# Antibody Fv variants against a Zymomonas antibiotic biosynthesis monooxygenase

The target was antibiotic biosynthesis monooxygenase from Zymomonas.

Target sequence: MPNKKEYKTVVAVIHALPQYDDEVEKGLSDLAIQVRAEPGNVTFMPYRNVSESHSYIVYEIYQNETAFLQHVNAHYTRAFNKMLETAAKGGKSQVLEVSDIL

Starting Fv, numbered sequentially along each chain: VH: EVQLVQSGAEVKKPGASVKVSCKASGYTFDLYFVHWVRQAPGQGLEWIGGILAEYRGQIYRRKFQGRVTMTADTSTSTVYMELSSLRSEDTAVYYCARLELLDEDYWGQGTLVTVSS VL: DVQVTQSPSSLSASVGDRVTITCRSSQSLNPSIPIKPFSWYLHKPGKAPQLLIYEISKRASGVPDRFSGSGSGTDFTLTISSLQPEDFATYYCMQDYDGEYTFGQGTKVEIK

This is the structural model for those sequences.
Amino acid sequence: MPNKKEYKTVVAVIHALPQYDDEVEKGLSDLAIQVRAEPGNVTFMPYRNVSESHSYIVYEIYQNETAFLQHVNAHYTRAFNKMLETAAKGGKSQVLEVSDIL
Amino acid sequence: EVQLVQSGAEVKKPGASVKVSCKASGYTFDLYFVHWVRQAPGQGLEWIGGILAEYRGQIYRRKFQGRVTMTADTSTSTVYMELSSLRSEDTAVYYCARLELLDEDYWGQGTLVTVSS
Amino acid sequence: DVQVTQSPSSLSASVGDRVTITCRSSQSLNPSIPIKPFSWYLHKPGKAPQLLIYEISKRASGVPDRFSGSGSGTDFTLTISSLQPEDFATYYCMQDYDGEYTFGQGTKVEIK
Repeated sequence: MPNKKEYKTVVAVIHALPQYDDEVEKGLSDLAIQVRAEPGNVTFMPYRNVSESHSYIVYEIYQNETAFLQHVNAHYTRAFNKMLETAAKGGKSQVLEVSDIL
Repeated sequence: EVQLVQSGAEVKKPGASVKVSCKASGYTFDLYFVHWVRQAPGQGLEWIGGILAEYRGQIYRRKFQGRVTMTADTSTSTVYMELSSLRSEDTAVYYCARLELLDEDYWGQGTLVTVSS
Repeated sequence: DVQVTQSPSSLSASVGDRVTITCRSSQSLNPSIPIKPFSWYLHKPGKAPQLLIYEISKRASGVPDRFSGSGSGTDFTLTISSLQPEDFATYYCMQDYDGEYTFGQGTKVEIK
């Protein structure tokens, strides 16, 4: 498929520890402002999972692999992930790379 | 305690390749970039690139694109930097580093690579 | 590519002197980013570089308060308010722009 788009699309899942739920939610809101300003970000949409307490889902699209890696290495992303070491079950988000089915 | 321990000094001829290792301990290896920085004799610090093991993804300085390859082995928590088509100006001390956003960096001890005929 | 020009390239000073080192970047820091990615490093022969200042003006863990940083836009300054014998080293600024790092050329500080 030589003309297939090379977007990098990921879904991140965060299970906040109960005592850090507000901090994770605030952190995601602040992170979204910064990520959406990245030239290489197409979409960054955080959601609260209504079926599971303290669970968050983030839908993210980047122009390509390099744009995604630049996002991961950005100061604000590293600060958020550092906070998750204390505030999330497993100390990190769980990230799934996904592709379109349409 | 975070530690980055690098492989020993190397002597290479022009045109060869060198592969330097950096073994990490004391933190969750996959979650952080490991960066490579070098210093040639009489020169300043120069960033080469970085690798994030979780996504097997690399960012290279344009100058090194095509000559550098960074890889990671999560089972041994080790990052490798391979620099090919070596020239005399590649003689340098090569450092691996984990750069924290906040008040902490961690650096390896450095690896001297000498390129001479 | 981002260019970072550091001055002076070297200087000699006495213990107790105030020392000022400057860096100028070809790329202004993005004012909308709350975390300001500009740092200063100390490097001594035979040792790994040591982080001194991060986010323009914050001292890294264990760094004495005689070290301070300032700046905005494209112009940044490291100040050592009272130089000590252990401060002879080469100093580098570093800008993190879009996850890529650029060091200044370095300033060698020699104690008279």

All structures and binding effects here were computed, not measured.

## The CDR-H2 edge and the helical face around target Asn73 and Arg78

The first mutant combined heavy-chain Glu54→Lys and Gly57→Asn with light-chain Tyr101→Leu, and yielded a looser predicted binder than the start. Tyr101 had hydrogen-bonded to target Arg78, while Glu54 and Gly57 had only grazed target Lys92 and Leu69, respectively. The mutant could not be placed reliably on the target, and no single substitution could be blamed.

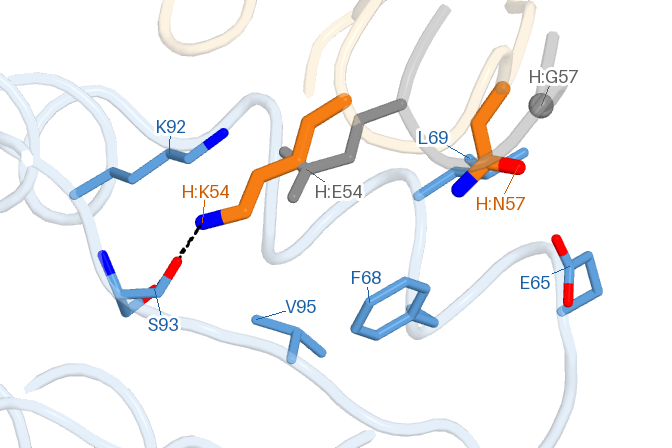
Heavy-chain Glu54→Lys and Gly57→Asn near target Leu69 and Lys92, with old side chains gray, new ones orange and target residues blue. The close-ups each come from a single predicted structure, whose polar contacts are dashed; the text counts only contacts that most of the models share.

Under heavy-chain Phe33→Ile, the modelled interface became weaker. The ring had rested against target Leu69, Val72 and Asn73, and no dependable pose emerged without it. A smaller, branched side chain probably could not cover the same patch.

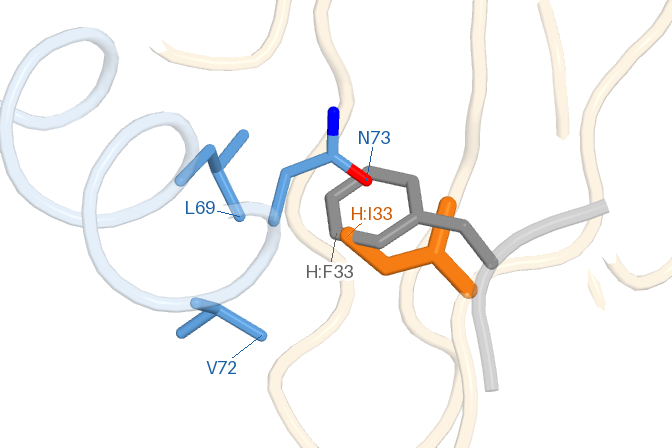
Heavy-chain Phe33→Ile with target Leu69, Val72 and Asn73.

Heavy-chain Tyr32→Arg with Leu101→Tyr seemed not to matter for predicted binding. Position 32 traded a hydrogen bond to target Glu85 for a salt bridge, and the new tyrosine lay against target His75 and Ala79 as leucine had. Heavy-chain Tyr55 also gained contacts with target Lys8 and Glu65, yet the start remained the best design so far.

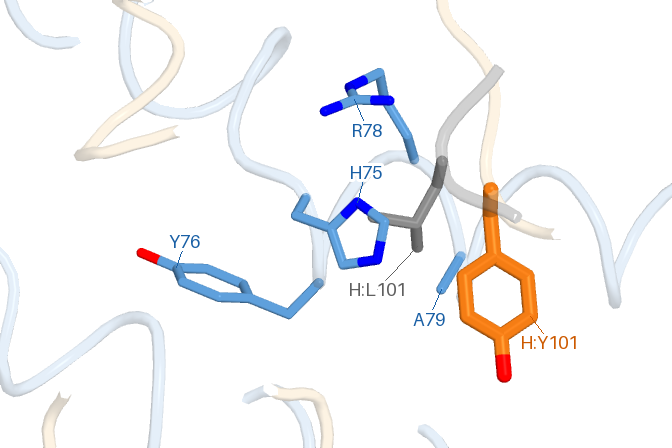
Heavy-chain Leu101→Tyr with target His75, Arg78 and Ala79.

Heavy-chain Glu54→Asp plus light-chain Tyr101→Glu gave a looser predicted binder. Glutamate might in principle have paired with target Arg78, the tyrosine's partner, but there was no trustworthy pose to show it. Losing the ring was a plausible cause, although the change near target Lys92 could have contributed.

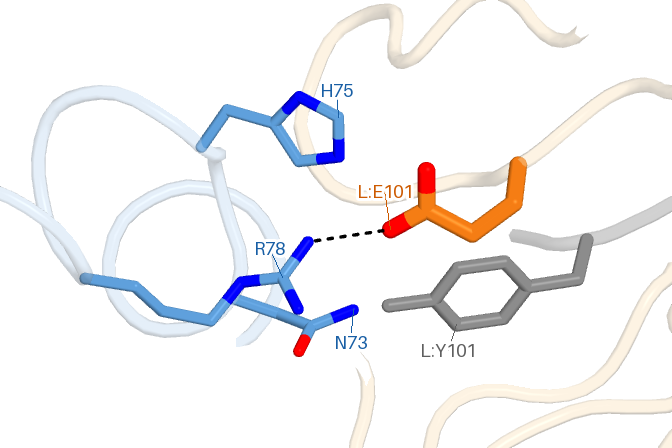
Light-chain Tyr101→Glu with target Asn73, His75 and Arg78.

With heavy-chain Leu101→Asp alone, the computed interface grew stronger. Leucine's packing against target His75 and Ala79 gave way to a salt bridge with target Arg78, suggesting that a complementary charge was worth more here than bulk. This became the best design so far.

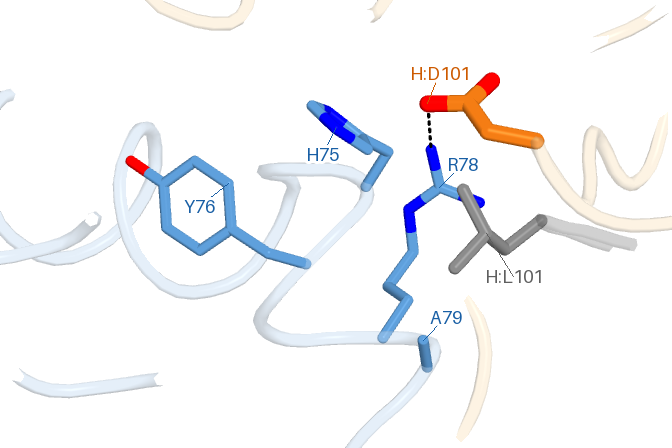
Heavy-chain Leu101→Asp with target His75, Arg78 and Ala79.

Heavy-chain Phe33→Leu with Leu102→Asn appeared to hurt predicted binding badly. Phe33 had covered target Val72 and Asn73, and Leu102 had sat against target Ala79. Both substitutions removed nonpolar surface, which may be why the mutant found no reliable placement.

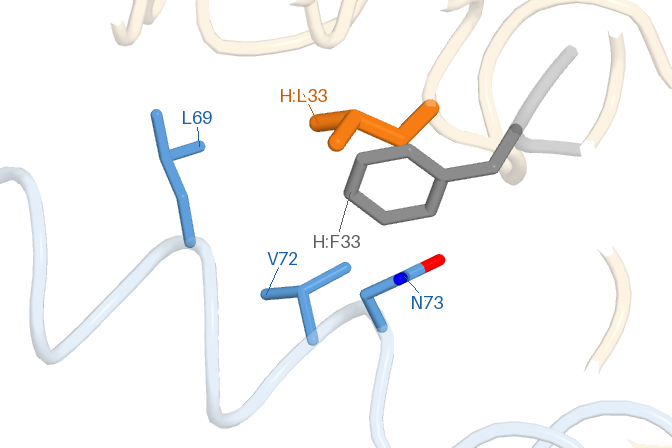
Heavy-chain Phe33→Leu with target Leu69, Val72 and Asn73.

## CDR-L1 and the CDR-H1 rim

Light-chain Ile35→Leu and Pro37→Tyr produced a binder predicted to match the best design so far. Position 35 let go of target His75, while tyrosine preserved proline's contact with it. Nearby, light-chain Ile33 moved from target Gln34 to Ala37. The loop apparently tolerated rearrangement, but neither substitution was kept.

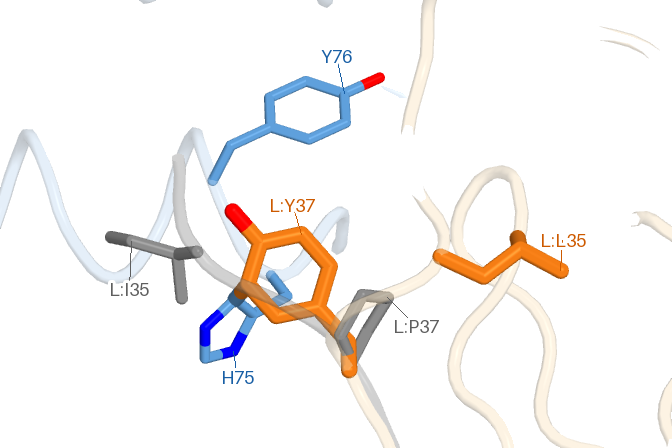
Light-chain Ile35→Leu and Pro37→Tyr near target His75 and Tyr76, with the old binder overlaid on the new pose.

Under heavy-chain Leu31→Asp and light-chain Lys36→Gly, the predicted interface became stronger. Position 31 only brushed target Lys92 before and after, and position 36 lost a marginal contact with target His75. Light-chain Ile33 shifted from target Gln34 to Pro39, and light-chain Ile35 left target His75. An acid near a lysine may have helped, but these contacts did not clearly explain the gain. Both substitutions were carried forward.

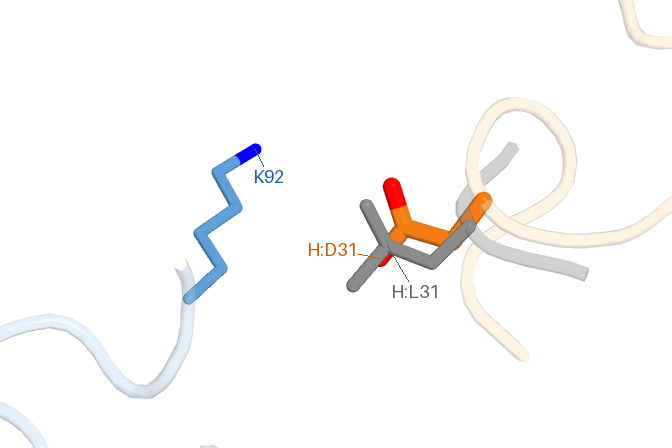
Heavy-chain Leu31→Asp with target Lys92.

## The patches around target Leu69 and Pro39

Heavy-chain Gly57→Lys seemed very damaging to predicted binding. Glycine had made only glancing contact with target Leu69, and the mutant had no credible pose. The loop may have needed glycine's small size or backbone freedom.

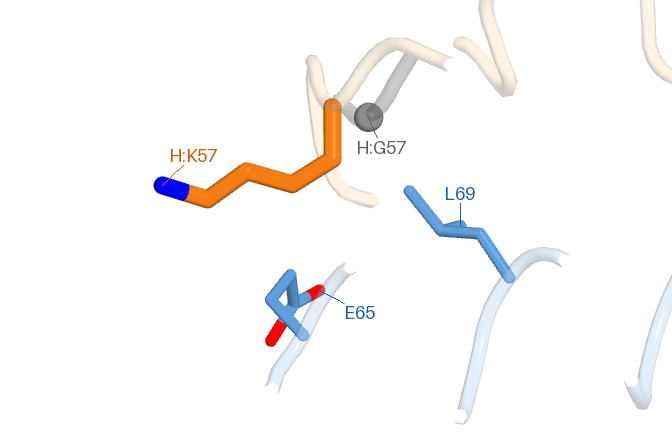
Heavy-chain Gly57→Lys with target Glu65 and Leu69.

Heavy-chain Phe33→Ile with Leu52→Val yielded a far looser predicted binder. Phe33 had spanned target Leu69, Val72 and Asn73, with Leu52 just reaching that valine. Shrinking both probably left the patch poorly covered, though no reliable structure confirmed this.

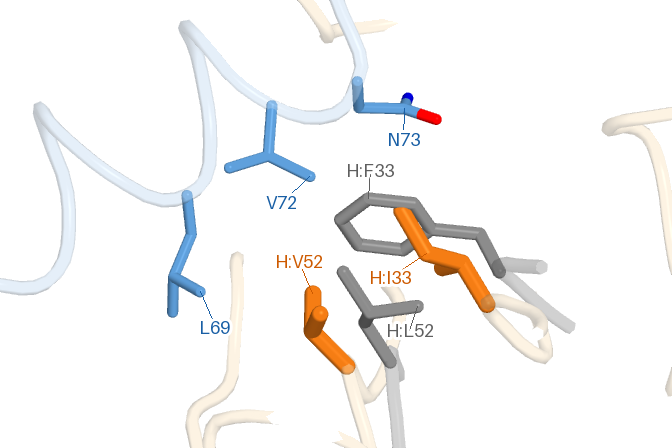
Heavy-chain Phe33→Ile and Leu52→Val with target Leu69, Val72 and Asn73.

With heavy-chain Gln58→Arg and light-chain Asp98→Thr, the modelled interface weakened. Position 58 stayed at the fringe of target Thr66 and Leu69. Asp98 had leaned on target Pro39, whereas threonine merely skimmed target Glu38, Gln70, Ala74 and Tyr76. The visible loss was thus in the light chain, although the arginine could not be excluded.

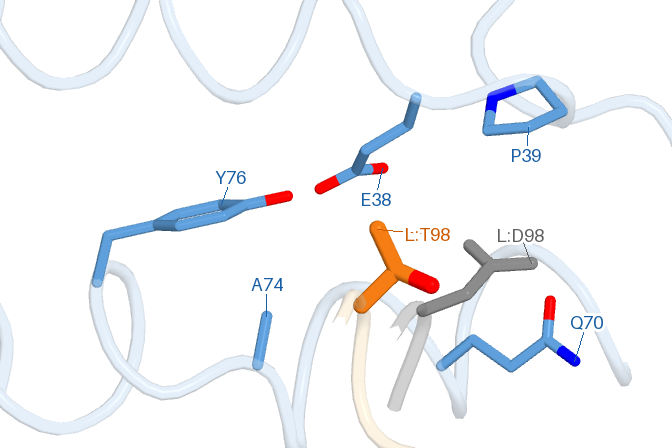
Light-chain Asp98→Thr with target Glu38, Pro39 and Gln70.

Heavy-chain Gln58→Ala seemed to help predicted binding and joined the best design so far. Alanine grazed target Thr66 and Leu69 just as glutamine had, so the contacts offered no explanation.

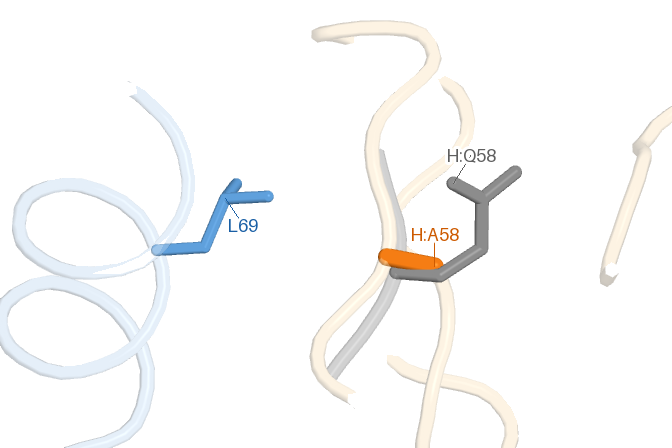
Heavy-chain Gln58→Ala with target Leu69.

Light-chain Ser32→Gly gave an equivalent predicted binder and was not retained. Both residues scarcely reached target Ala37, and a new contact between light-chain Pro34 and target Tyr76 brought no evident benefit.

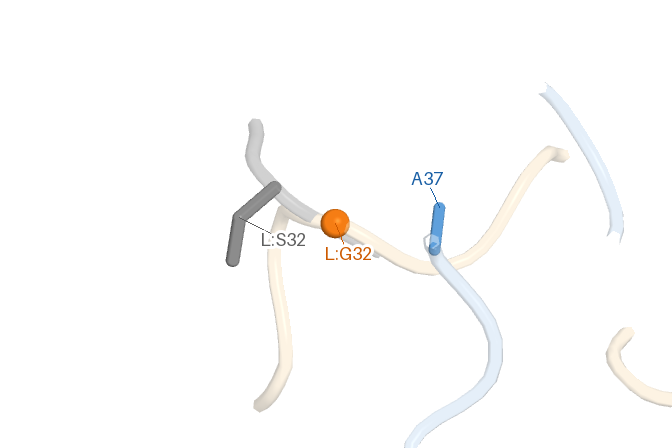
Light-chain Ser32→Gly with target Ala37.

Under heavy-chain Tyr55→Phe and Ile59→Asn, the computed interface became much weaker. The ring at 55 held on to target Phe68 but exchanged Leu69 for Val95. Ile59 had packed against target Leu69 and Gln70, while asparagine contacted target Thr66 and Leu69 and hydrogen-bonded to the Thr66 backbone. Light-chain Asp98 also lost target Pro39. A polar amide may have suited this greasy patch poorly, but its effect was not separated from that of the missing hydroxyl.

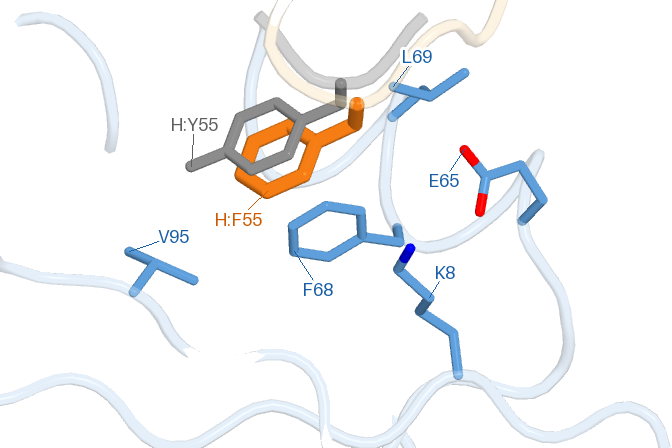
Heavy-chain Tyr55→Phe with target Phe68, Leu69 and Val95.

## The CDR3 loops at target Gln70 and Arg78

Light-chain Glu100→Thr with Tyr101→Phe appeared to improve predicted binding, and both were kept. Threonine packed against target Gln70 where glutamate had hydrogen-bonded, and light-chain Asp98 took up hydrogen bonding to that glutamine. Phenylalanine gave up tyrosine's hydrogen bonds to target Asn73 and Arg78, touching them only lightly. Given the earlier leucine and glutamate mutants, the ring may have mattered more than its hydroxyl, though none of these substitutions was tested alone.

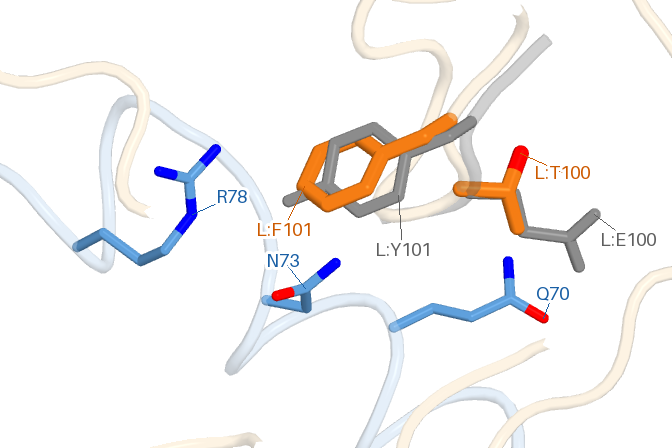
Light-chain Glu100→Thr and Tyr101→Phe with target Gln70, Asn73 and Arg78.

Heavy-chain Glu100→Asp with light-chain Pro37→Val and Thr100→Met yielded a tighter predicted binder. The shorter acid replaced a salt bridge to target Arg78 with a backbone hydrogen bond, while valine and methionine maintained packing on target His75 and Gln70, respectively. Light-chain Pro34 moved from target Ala37 to Gln34, adding a backbone hydrogen bond, and light-chain Ile35 took over Ala37. Heavy-chain Ile59 lost target Gln70. Better seating of CDR-L1 may have contributed, and all three substitutions were carried forward together.

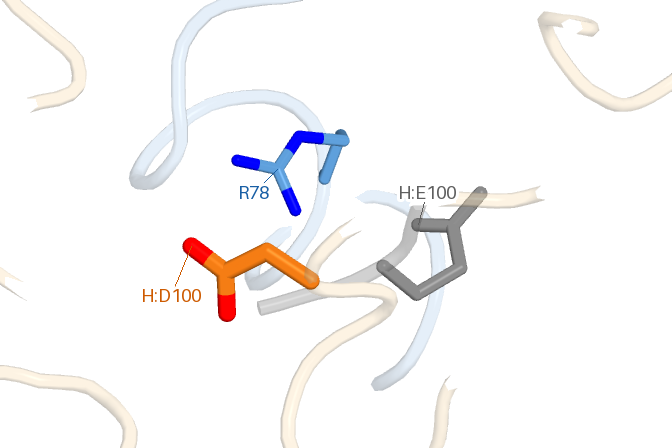
Heavy-chain Glu100→Asp with target Arg78.

With light-chain Glu55→Ser and Asp96→Tyr, the modelled interface became far weaker. Position 55 lost only a faint contact with target Ala79. Asp96 had formed a salt bridge with target Arg78 and a hydrogen bond to the target His75 backbone. Tyrosine instead packed along target Asn73, Ala74 and His75 and bonded to nearby backbone, which probably failed to compensate for the lost charge pair.

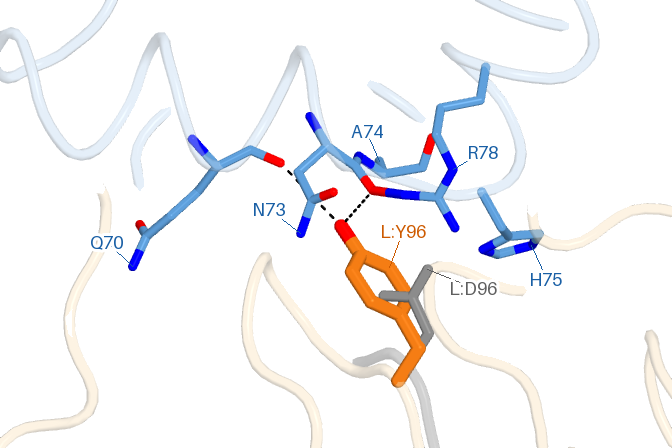
Light-chain Asp96→Tyr with target Asn73, Ala74, His75 and Arg78.

Light-chain Asp98→Leu seemed to hurt predicted binding severely. Leucine removed a like-charge approach to target Glu38 and rested on target Pro39, but the hydrogen bonds to target Gln70 disappeared, as did the hold of light-chain Pro34 on target Gln34. Those losses apparently outweighed both the relief from repulsion and a new salt bridge between heavy-chain Asp101 and target Lys82.

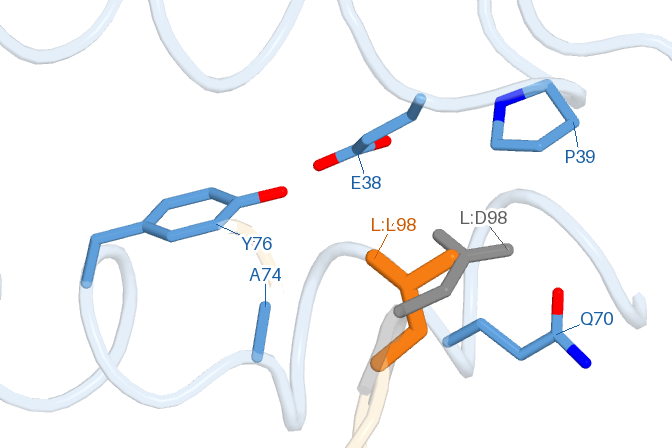
Light-chain Asp98→Leu with target Glu38, Pro39 and Gln70.

## The interface as a whole

The best design overall carried heavy-chain Leu31→Asp, Gln58→Ala, Glu100→Asp and Leu101→Asp, with light-chain Lys36→Gly, Pro37→Val, Glu100→Met and Tyr101→Phe. It was predicted to bind far better than the start.

Final sequence: VH: EVQLVQSGAEVKKPGASVKVSCKASGYTFDDYFVHWVRQAPGQGLEWIGGILAEYRGAIYRRKFQGRVTMTADTSTSTVYMELSSLRSEDTAVYYCARLDDLDEDYWGQGTLVTVSS VL: DVQVTQSPSSLSASVGDRVTITCRSSQSLNPSIPIGVFSWYLHKPGKAPQLLIYEISKRASGVPDRFSGSGSGTDFTLTISSLQPEDFATYYCMQDYDGMFTFGQGTKVEIK

In its confidently modelled complex, heavy-chain Asp31 formed a salt bridge with target Lys92. Target Arg78 paired with light-chain Asp96, while its earlier bridge to heavy-chain Asp101 was no longer evident.

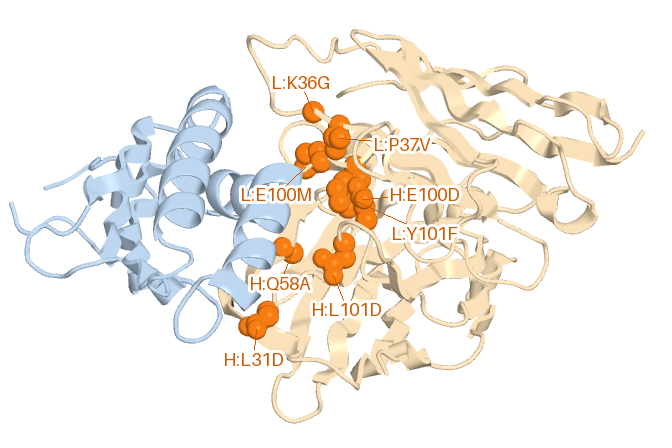
The final complex, with the target pale blue, the binder pale orange and side chains differing from the start as orange spheres.

The predictions favored nonpolar cover over target Phe68, Leu69 and Val72, most clearly from the ring of heavy-chain Phe33, accompanied by heavy-chain Leu52, Tyr55 and Ile59. Near target Arg78 they favored aspartate at heavy-chain 101 and probably light-chain 96, and at target Gln70 the hydrogen bonds of light-chain Asp98. Small residues suited heavy-chain 57 and 58. An acid at heavy-chain 31 and an aromatic ring at light-chain 101 had support only from combined substitutions.

The predictions argued against replacing heavy-chain Phe33 with an aliphatic residue, enlarging heavy-chain Gly57, or trading the CDR-L3 aspartates for bulkier neutral side chains, even where those offered new packing.